Mutations in a nanobody directed at a Dyadobacter lipoprotein

A glutamate stood out in the site examined here, its acidic side chain presented on a β-strand close to a valine and a leucine. It belonged to the target, a lipoprotein from Dyadobacter. The binder was a nanobody (VHH) of 123 residues, changed in steps, each made on the best design so far and compared with it. Every structure and every outcome described here came from computational prediction, not from measurement.

Target sequence: MKAQKLPLLISLLLVAGSNACEPGPGRKDINCTEEFRTVGVKISGEPLSDYYTIRLSTSDTIRAKPGIEPSSGWYWILDDSYKELLKNRKEVFRFIGKRGNATVVDEEYLIEADHCHINKVSGKDEI

Starting nanobody sequence: QVQLQESGGGLVQAGDSLRLSCAASGRNFNFYYYGWFRQAPGKEREFVAASDDGTHYADSVKGRFTISRNNAKNTVYLQMNSLKPEDTAVYYCVAGPIAPDVDVSDPSEYSYWGQGTQVTVSS

Predicted structure:
Amino acid sequence: MKAQKLPLLISLLLVAGSNACEPGPGRKDINCTEEFRTVGVKISGEPLSDYYTIRLSTSDTIRAKPGIEPSSGWYWILDDSYKELLKNRKEVFRFIGKRGNATVVDEEYLIEADHCHINKVSGKDEI
Amino acid sequence: QVQLQESGGGLVQAGDSLRLSCAASGRNFNFYYYGWFRQAPGKEREFVAASDDGTHYADSVKGRFTISRNNAKNTVYLQMNSLKPEDTAVYYCVAGPIAPDVDVSDPSEYSYWGQGTQVTVSS
């Protein structure tokens, strides 16, 4: 049993954009795609005025980096910069979406990573 | 958020068995790991058992207690065999969100706690 909590905010911010997969041996010799994978959700109706992800294990708030903008009602939850954090394990994240001061989206997402990319194990694609 | 309700506590004799149940509601049952803590009068809360990818037990209960779950019923169980007077306590069902590297024996890892159910073991 492990007693360690990862220093999520600082480590993840510093490593952003460097998670491209490279060729390797064995089953991992199947080259990772060069895609920078993102998990998101499509929200119907008026645009959210604010949105963010909570890492429930640490209560840390996670936000998309500058330059990642919602498009066609699609909102960022998490991306491959968190691959090493998850390390072939599953973790629950909570997506919060607001209109004005009201929380209008409050959904949980179970996300994992293999050695190449993050993957959504469970959670709504569209709300 | 997650609501936890224990049941199955009561008064039993030393050597008896008892099965506690914990009904979970309010959130995605399979997104959480569950456990049991207990607190005897005048003592600190004590880790009993937890179920994440595997099962974990305090040394004082290994071989006597078994944690299990029924995902279809959103229910967690603690089967307690060969009960001893020192097992007398309020038993709390607990839940925490799935995450890597969690110390399941640390009460601060658990966001949700039930109200508890009393187990009393007479000699």

Residues were numbered sequentially along each chain, not by an antibody scheme. In the starting model, the nanobody's CDR1 loop gathered around that glutamate, target E108, using R27, N28, F31 and Y32. CDR3 residues P97 to D101 ran along the target strand from R89 to V92 and also reached target L56 and L110. Further contacts involved the target's N-terminal residues M1, Q4 and K5.

Step 1 combined two CDR3 mutations, I to P at position 98 and D to E at position 101. By the model, the variant was less likely to bind, and the starting design was kept. Binder I98 had rested against target K90 and L110 and shared a backbone hydrogen bond with target V92. Proline, which has no amide hydrogen and fits poorly into paired strands, only grazed the surface. Binder D101 had formed a salt bridge with target R89 and a backbone hydrogen bond with target Q4, whereas E101 found no lasting partner. Binder Y32, P97 and A99 also lost packing contacts. Disrupted backbone pairing was a plausible cause, although the two mutations were not separated.

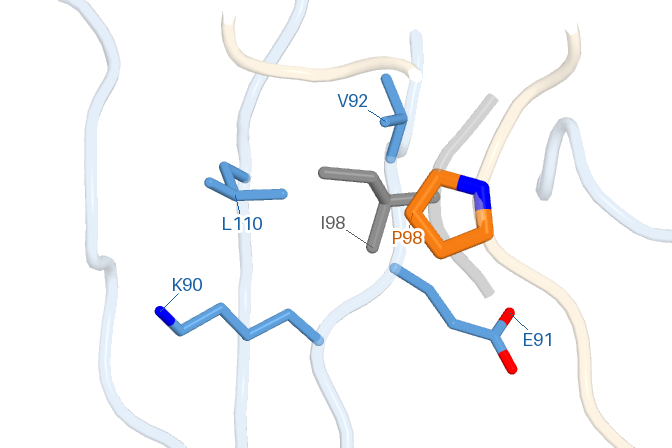
I to P at binder position 98, with the old side chain in gray, the new one in orange, and target K90, E91, V92 and L110 in blue. Only one of the repeated predictions is pictured each time, with dashes for its possible hydrogen bonds; a bond that most other predictions lack is treated as absent in the text.

In step 2, CDR1 received R to T at position 27 and F to E at position 31. The model judged this pair far less likely to bind, and it was discarded. Binder R27 had formed salt bridges with target D106 and E108, while F31 had lain against target V92, E108, Y109, L110 and S122. The variant could not be placed reliably on the target. Removing a positive charge and adding a negative one beside an acidic patch probably disfavored the association, but the share due to each mutation was unknown.

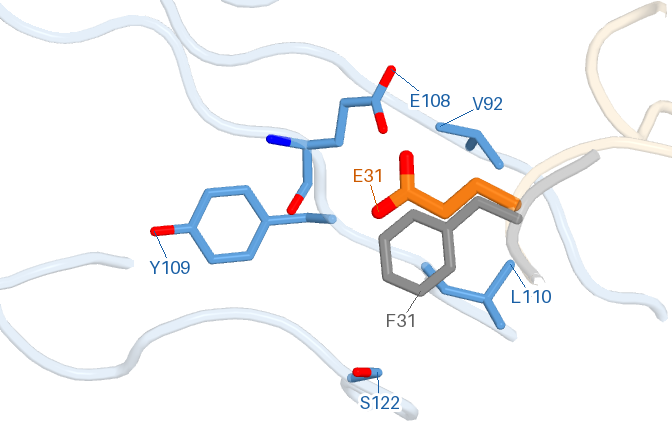
F to E at binder position 31, superimposed on the earlier design's pose, with target V92, E108, Y109, L110 and S122.

Step 3, V to I at position 102 in CDR3, left the modelled likelihood of binding about the same. The valine had only brushed target K2, and the isoleucine made no consistent contact. An extra methylene at the margin of the interface apparently had little to act on, and V102 was retained.

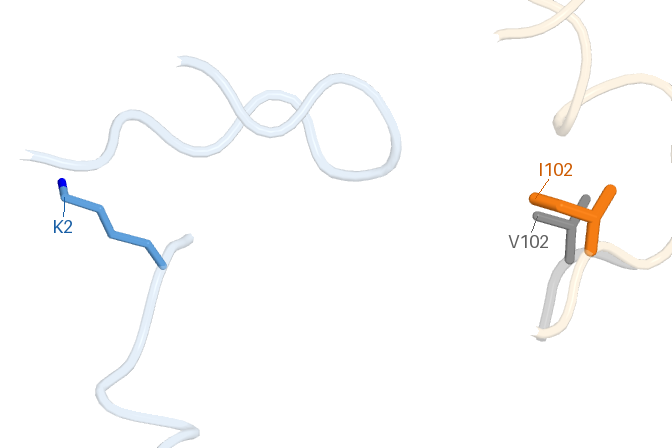
V to I at binder position 102, shown with target K2.

Step 4 introduced N to P at position 28 in CDR1. The variant was more likely to bind, by the model, and became the best design so far. Binder N28 had made a hydrogen bond to target E108, which the proline touched only lightly, so the contacts did not explain the gain. Proline restricts backbone rotation, and it may have steadied the loop in a shape that suited the neighboring residues.

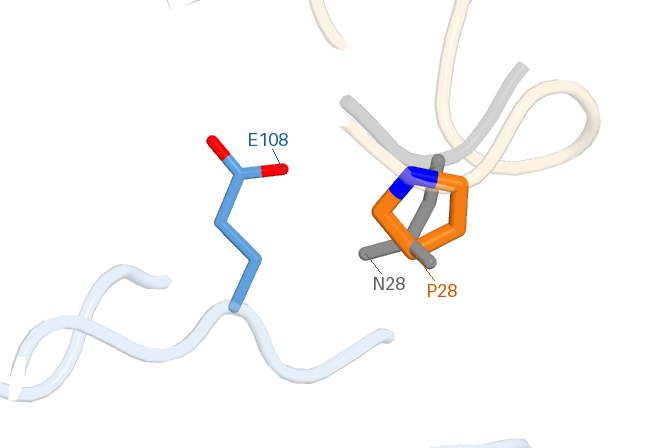
N to P at binder position 28, shown with target E108.

With Y to T at position 32 in CDR1, step 5 made binding far less likely in the model, and the tyrosine stayed. Binder Y32 had both leaned against target E108 and hydrogen-bonded to it. With threonine there, no dependable arrangement of the complex emerged. Threonine also carries a hydroxyl, but holds it close to the backbone, presumably too far from the glutamate and without a ring to lay against it.

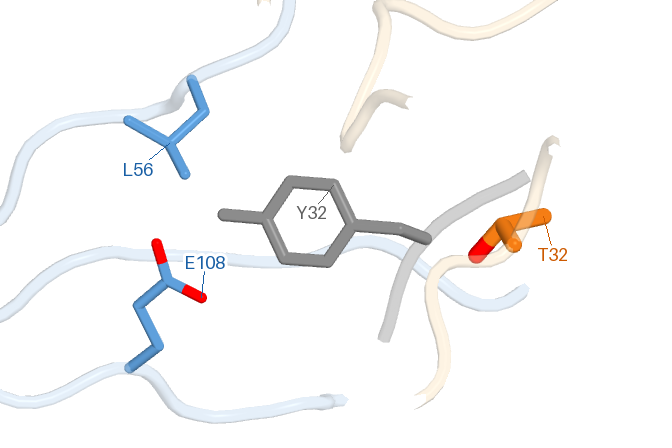
Y to T at binder position 32, overlaid on the earlier design's pose, with target L56 and E108.

Step 6 tested F to H at position 31. The model rated the variant more likely to bind, and H31 was carried forward with P28. The histidine preserved the phenylalanine's packing against target V92, E108, Y109, L110 and S122, and added hydrogen bonds to target E108 and S122. Elsewhere, binder A99 lost its contact with target E91. This patch of the target was partly hydrophobic and partly polar, and a compact, flat ring bearing nitrogen atoms appeared to satisfy both parts.

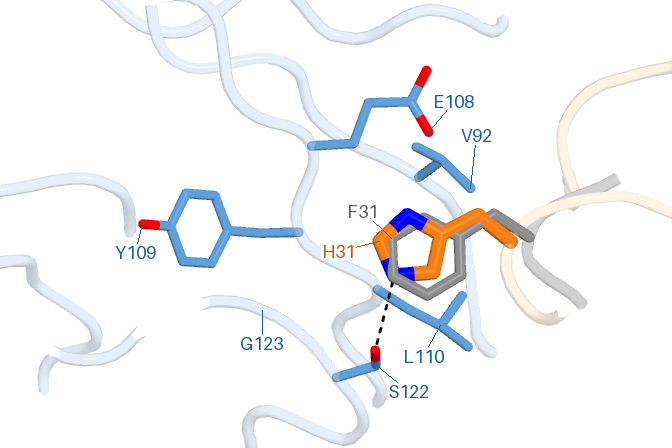
F to H at binder position 31, among target V92, E108, Y109, L110, S122 and G123.

Step 7 paired Y to M at position 32 with I to S at position 98. The result was far less likely to bind, by the model, and was set aside. Its position on the target was too uncertain for new contacts to be read. Methionine lacked the hydroxyl that the tyrosine could offer target E108, and serine had little of the hydrocarbon surface that the isoleucine had placed against target K90 and L110. Either loss, or both, could have been responsible.

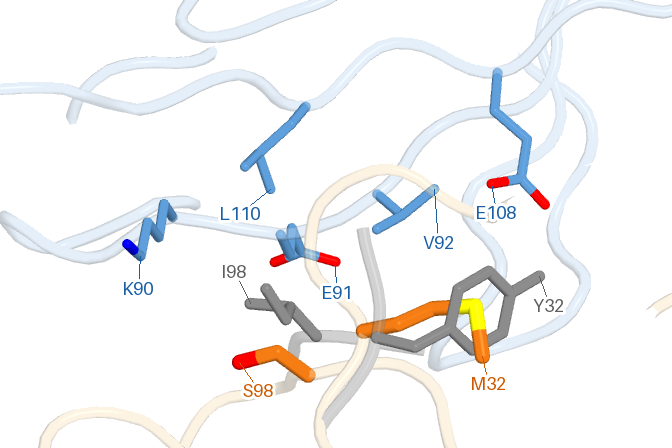
I to S at binder position 98 and Y to M at position 32, laid onto the earlier design's pose, with target K90, E91, V92, E108 and L110.

In step 8 the mutation was R to G at position 27, which the model found far less likely to bind. Binder R27 had packed against target E108, formed salt bridges with target D106 and E108, and hydrogen-bonded to the backbone of D106. Glycine kept none of these, and renewed contact between binder A99 and target E91 did not compensate. The arginine was retained, its pairing with the acidic residues apparently outweighing its closeness to the positively charged target R94.

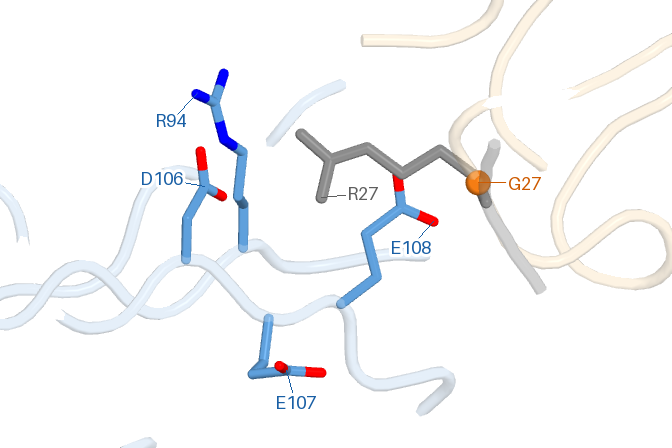
R to G at binder position 27, shown with target R94, D106, E107 and E108.

Step 9 tried R to Q at position 27. This variant too was far less likely to bind according to the model, and it was not adopted. Glutamine still lay against target E108, and binder A99 again met target E91, but the salt bridges and the hydrogen bond to the target backbone were gone. Together with the glycine result, this suggested that a long polar side chain was insufficient and that the position depended on arginine's charge and reach.

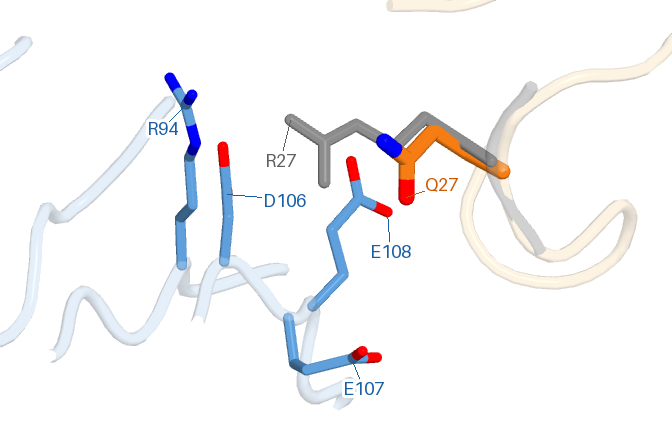
R to Q at binder position 27, shown with target R94, D106, E107 and E108.

After D to N at position 101 in step 10, the nanobody was about as likely to bind as before, by the model, and D101 was kept. The aspartate's salt bridge with target R89 gave way to a glancing contact from the neutral asparagine. This charge pair therefore seemed to contribute little, unlike those of binder R27. Salt bridges at the edge of an interface often add little, because water competes for both partners.

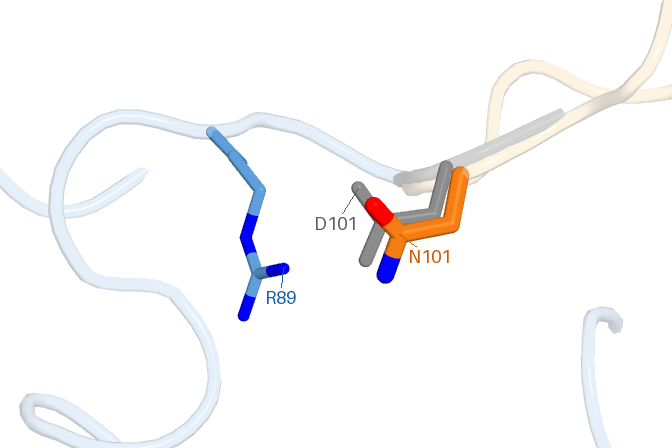
D to N at binder position 101, shown with target R89.

Step 11 changed CDR3 by G to I at position 96 and P to G at position 100. Binding became more likely in the model, and both mutations joined P28 and H31 in the best design so far. Position 96 had no persistent contact with the target before or after. Binder P100 had sat against target R89 and E91, whereas G100 only skimmed target R89, K90 and E91, and binder A99 regained its packing against E91. These contacts offered no clear explanation. Stiffening the loop at one point and loosening it at another may have helped it settle, but neither mutation could be credited alone.

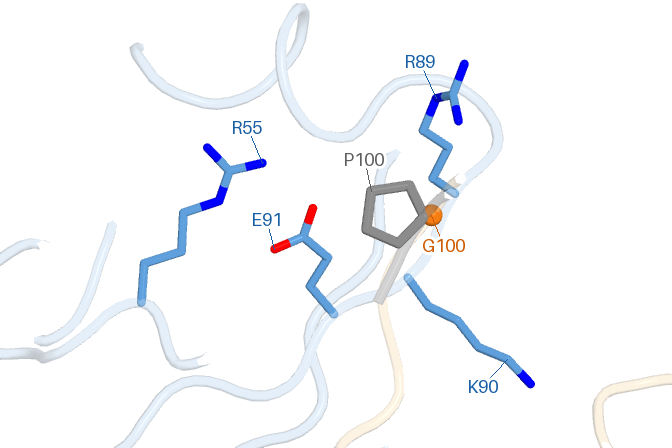
P to G at binder position 100, shown with target R55, R89, K90 and E91.

Step 12 brought together D to V at position 53 in CDR2 and P to F at position 97 in CDR3. The model made this variant less likely to bind, so neither mutation was kept. In the best design so far, binder D53 formed a salt bridge with target K90, and valine made no regular contact in its place. Binder F97 maintained the proline's contacts with target L56 and V92 and added target S57, while the salt bridge from binder D101 to target R89 disappeared. The extra packing seemingly failed to offset the lost charge pairing or a change in loop shape.

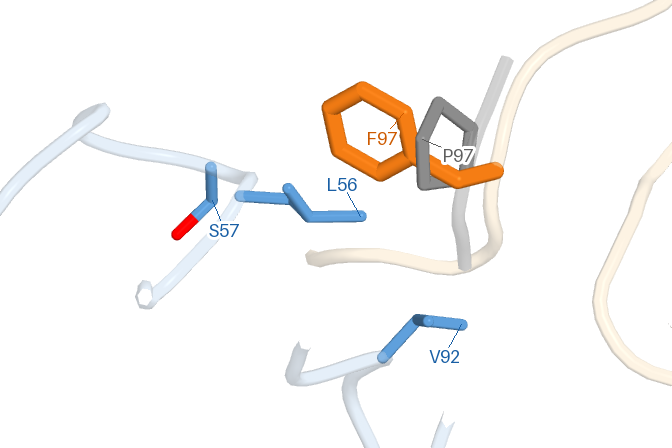
P to F at binder position 97, shown with target L56, S57 and V92.

Step 13, I to L at position 98, gave a nanobody that was less likely to bind, by the model, and I98 remained. Leucine reproduced the packing against target K90 and L110 and the backbone hydrogen bond with target V92, so the local contacts did not account for the result. Farther away, binder D53 and D101 lost their salt bridges with target K90 and R89, respectively. Isoleucine branches next to the backbone and favors an extended conformation, which may have aligned the loop better along the target strand.

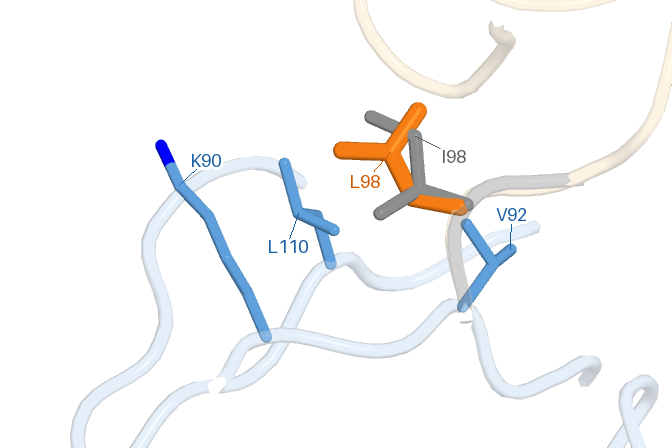
I to L at binder position 98, with the old binder laid onto the new pose beside target K90, V92 and L110.

Step 14 combined Y to F at position 32 with D to N at position 101. By the model, the pair was far less likely to bind, and it was dropped. Binder F32 did not maintain contact with target E108, and N101 made only slight contact with target R89. Binder R27 also lost its salt bridge and hydrogen bond to target D106 and no longer lay near target R94. Because the mutation at position 101 had made little difference alone in step 10, suspicion fell on position 32.

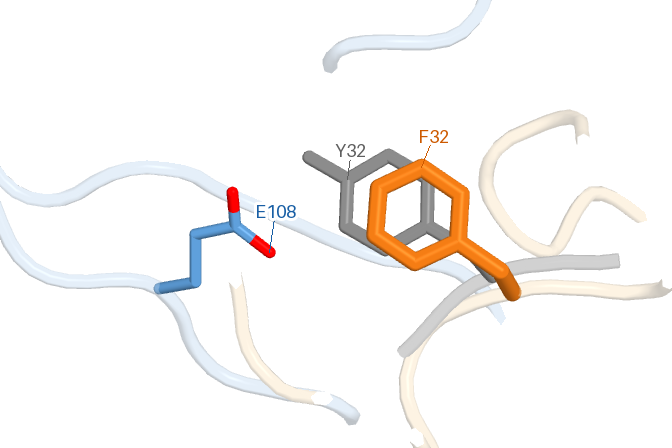
Y to F at binder position 32, shown with target E108.

The mutation in step 15 was H to W at position 31, and the model rated it far less likely to bind. Histidine, which was retained, had fitted against target V92, Y109 and L110 while hydrogen-bonding to target E108 and S122. The tryptophan variant had no well-defined placement on the target. Since both phenylalanine and histidine had been accommodated, the fused double ring was probably too large for the space.

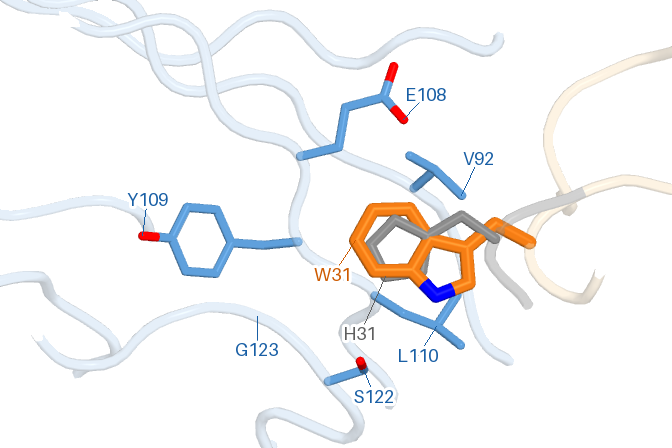
H to W at binder position 31, among target V92, E108, Y109, L110, S122 and G123.

Step 16 introduced Y to W at position 32 and G to F at position 100. Modelled binding became far less likely, and the best design so far was unchanged. The prediction gave no trustworthy geometry for the complex. Tryptophan may have been unable to reproduce the tyrosine's hydrogen bond to target E108, and phenylalanine added bulk where glycine had passed lightly over target R89, K90 and E91. The two effects could not be told apart.

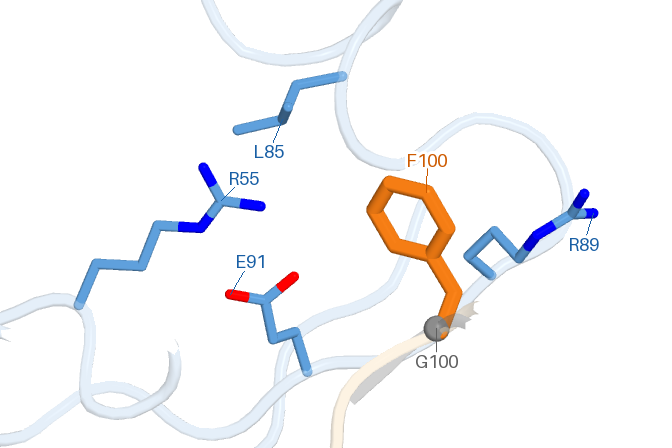
G to F at binder position 100, shown with target R55, L85, R89 and E91.

In step 17, Y to N at position 32 produced a variant far less likely to bind, by the model, and it was rejected. Asparagine can donate hydrogen bonds, yet it established no stable contact with target E108, probably because it was too short. Binder R27 again lost its interactions with target D106 and its proximity to target R94, which suggested that the tyrosine helped to position other parts of CDR1.

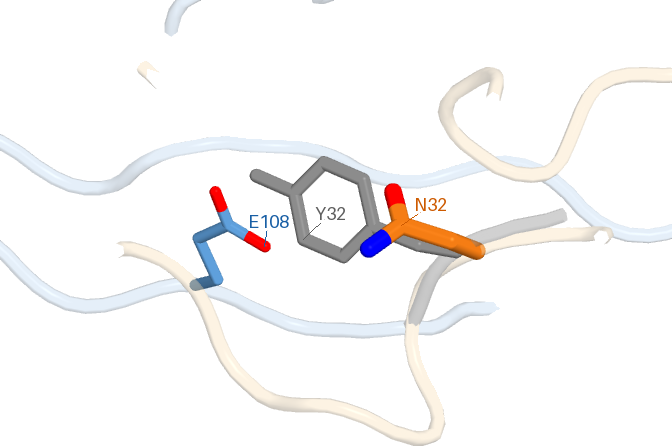
Y to N at binder position 32, shown with target E108.

Step 18 examined Y to F at position 32 alone. The model found it far less likely to bind, and Y32 was kept. Both the hydrogen bond and the packing against target E108 vanished, and binder R27 lost the same interactions as in steps 14 and 17. This mutation was thus sufficient to account for the outcome of step 14. As phenylalanine differs from tyrosine only by the hydroxyl, that group appeared to hold the ring against the glutamate and to help seat the loop.

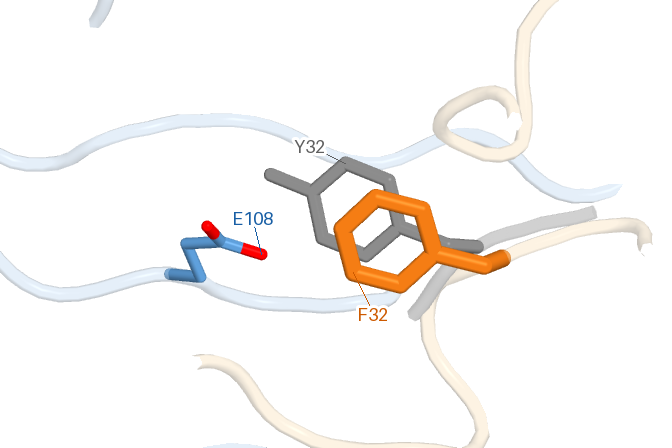
The single mutation Y to F at binder position 32, shown with target E108.

The best design overall was the one reached in step 11. It carried N to P at position 28, F to H at position 31, G to I at position 96 and P to G at position 100. By the model, it was far more likely to bind than the starting nanobody, and its interface was predicted with confidence.

Final nanobody sequence: QVQLQESGGGLVQAGDSLRLSCAASGRPFNHYYYGWFRQAPGKEREFVAASDDGTHYADSVKGRFTISRNNAKNTVYLQMNSLKPEDTAVYYCVAIPIAGDVDVSDPSEYSYWGQGTQVTVSS

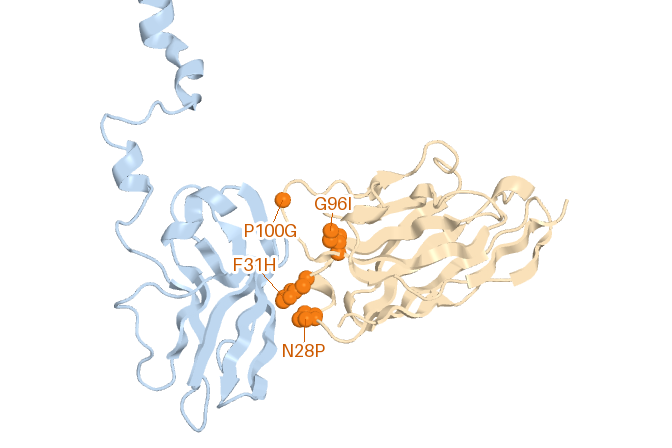
The whole final complex, with the target in pale blue, the binder in pale orange, and the side chains that differ from the start as orange spheres.

Taken together, the predictions favored a binder that surrounded target E108 with CDR1. They called for arginine at position 27 to pair with target D106 and E108, and tyrosine at position 32 to bring a hydroxyl to E108 at the end of a rigid ring. At position 31 they preferred histidine, which packed against target V92 and L110 while hydrogen-bonding to target E108 and S122. In CDR3 they favored isoleucine at position 98, with its backbone bonded to target V92 and its side chain against target K90 and L110. Binder P28, and I96 together with G100, were also favored, possibly through loop shape. Binder D53 supplied a salt bridge to target K90 that was never tested alone, while positions 101 and 102 tolerated asparagine and isoleucine, respectively. The predictions argued against removing the positive charge at binder position 27, placing a ring as large as tryptophan's at 31, exchanging the isoleucine at 98 even for leucine, and every replacement tried for the tyrosine at 32.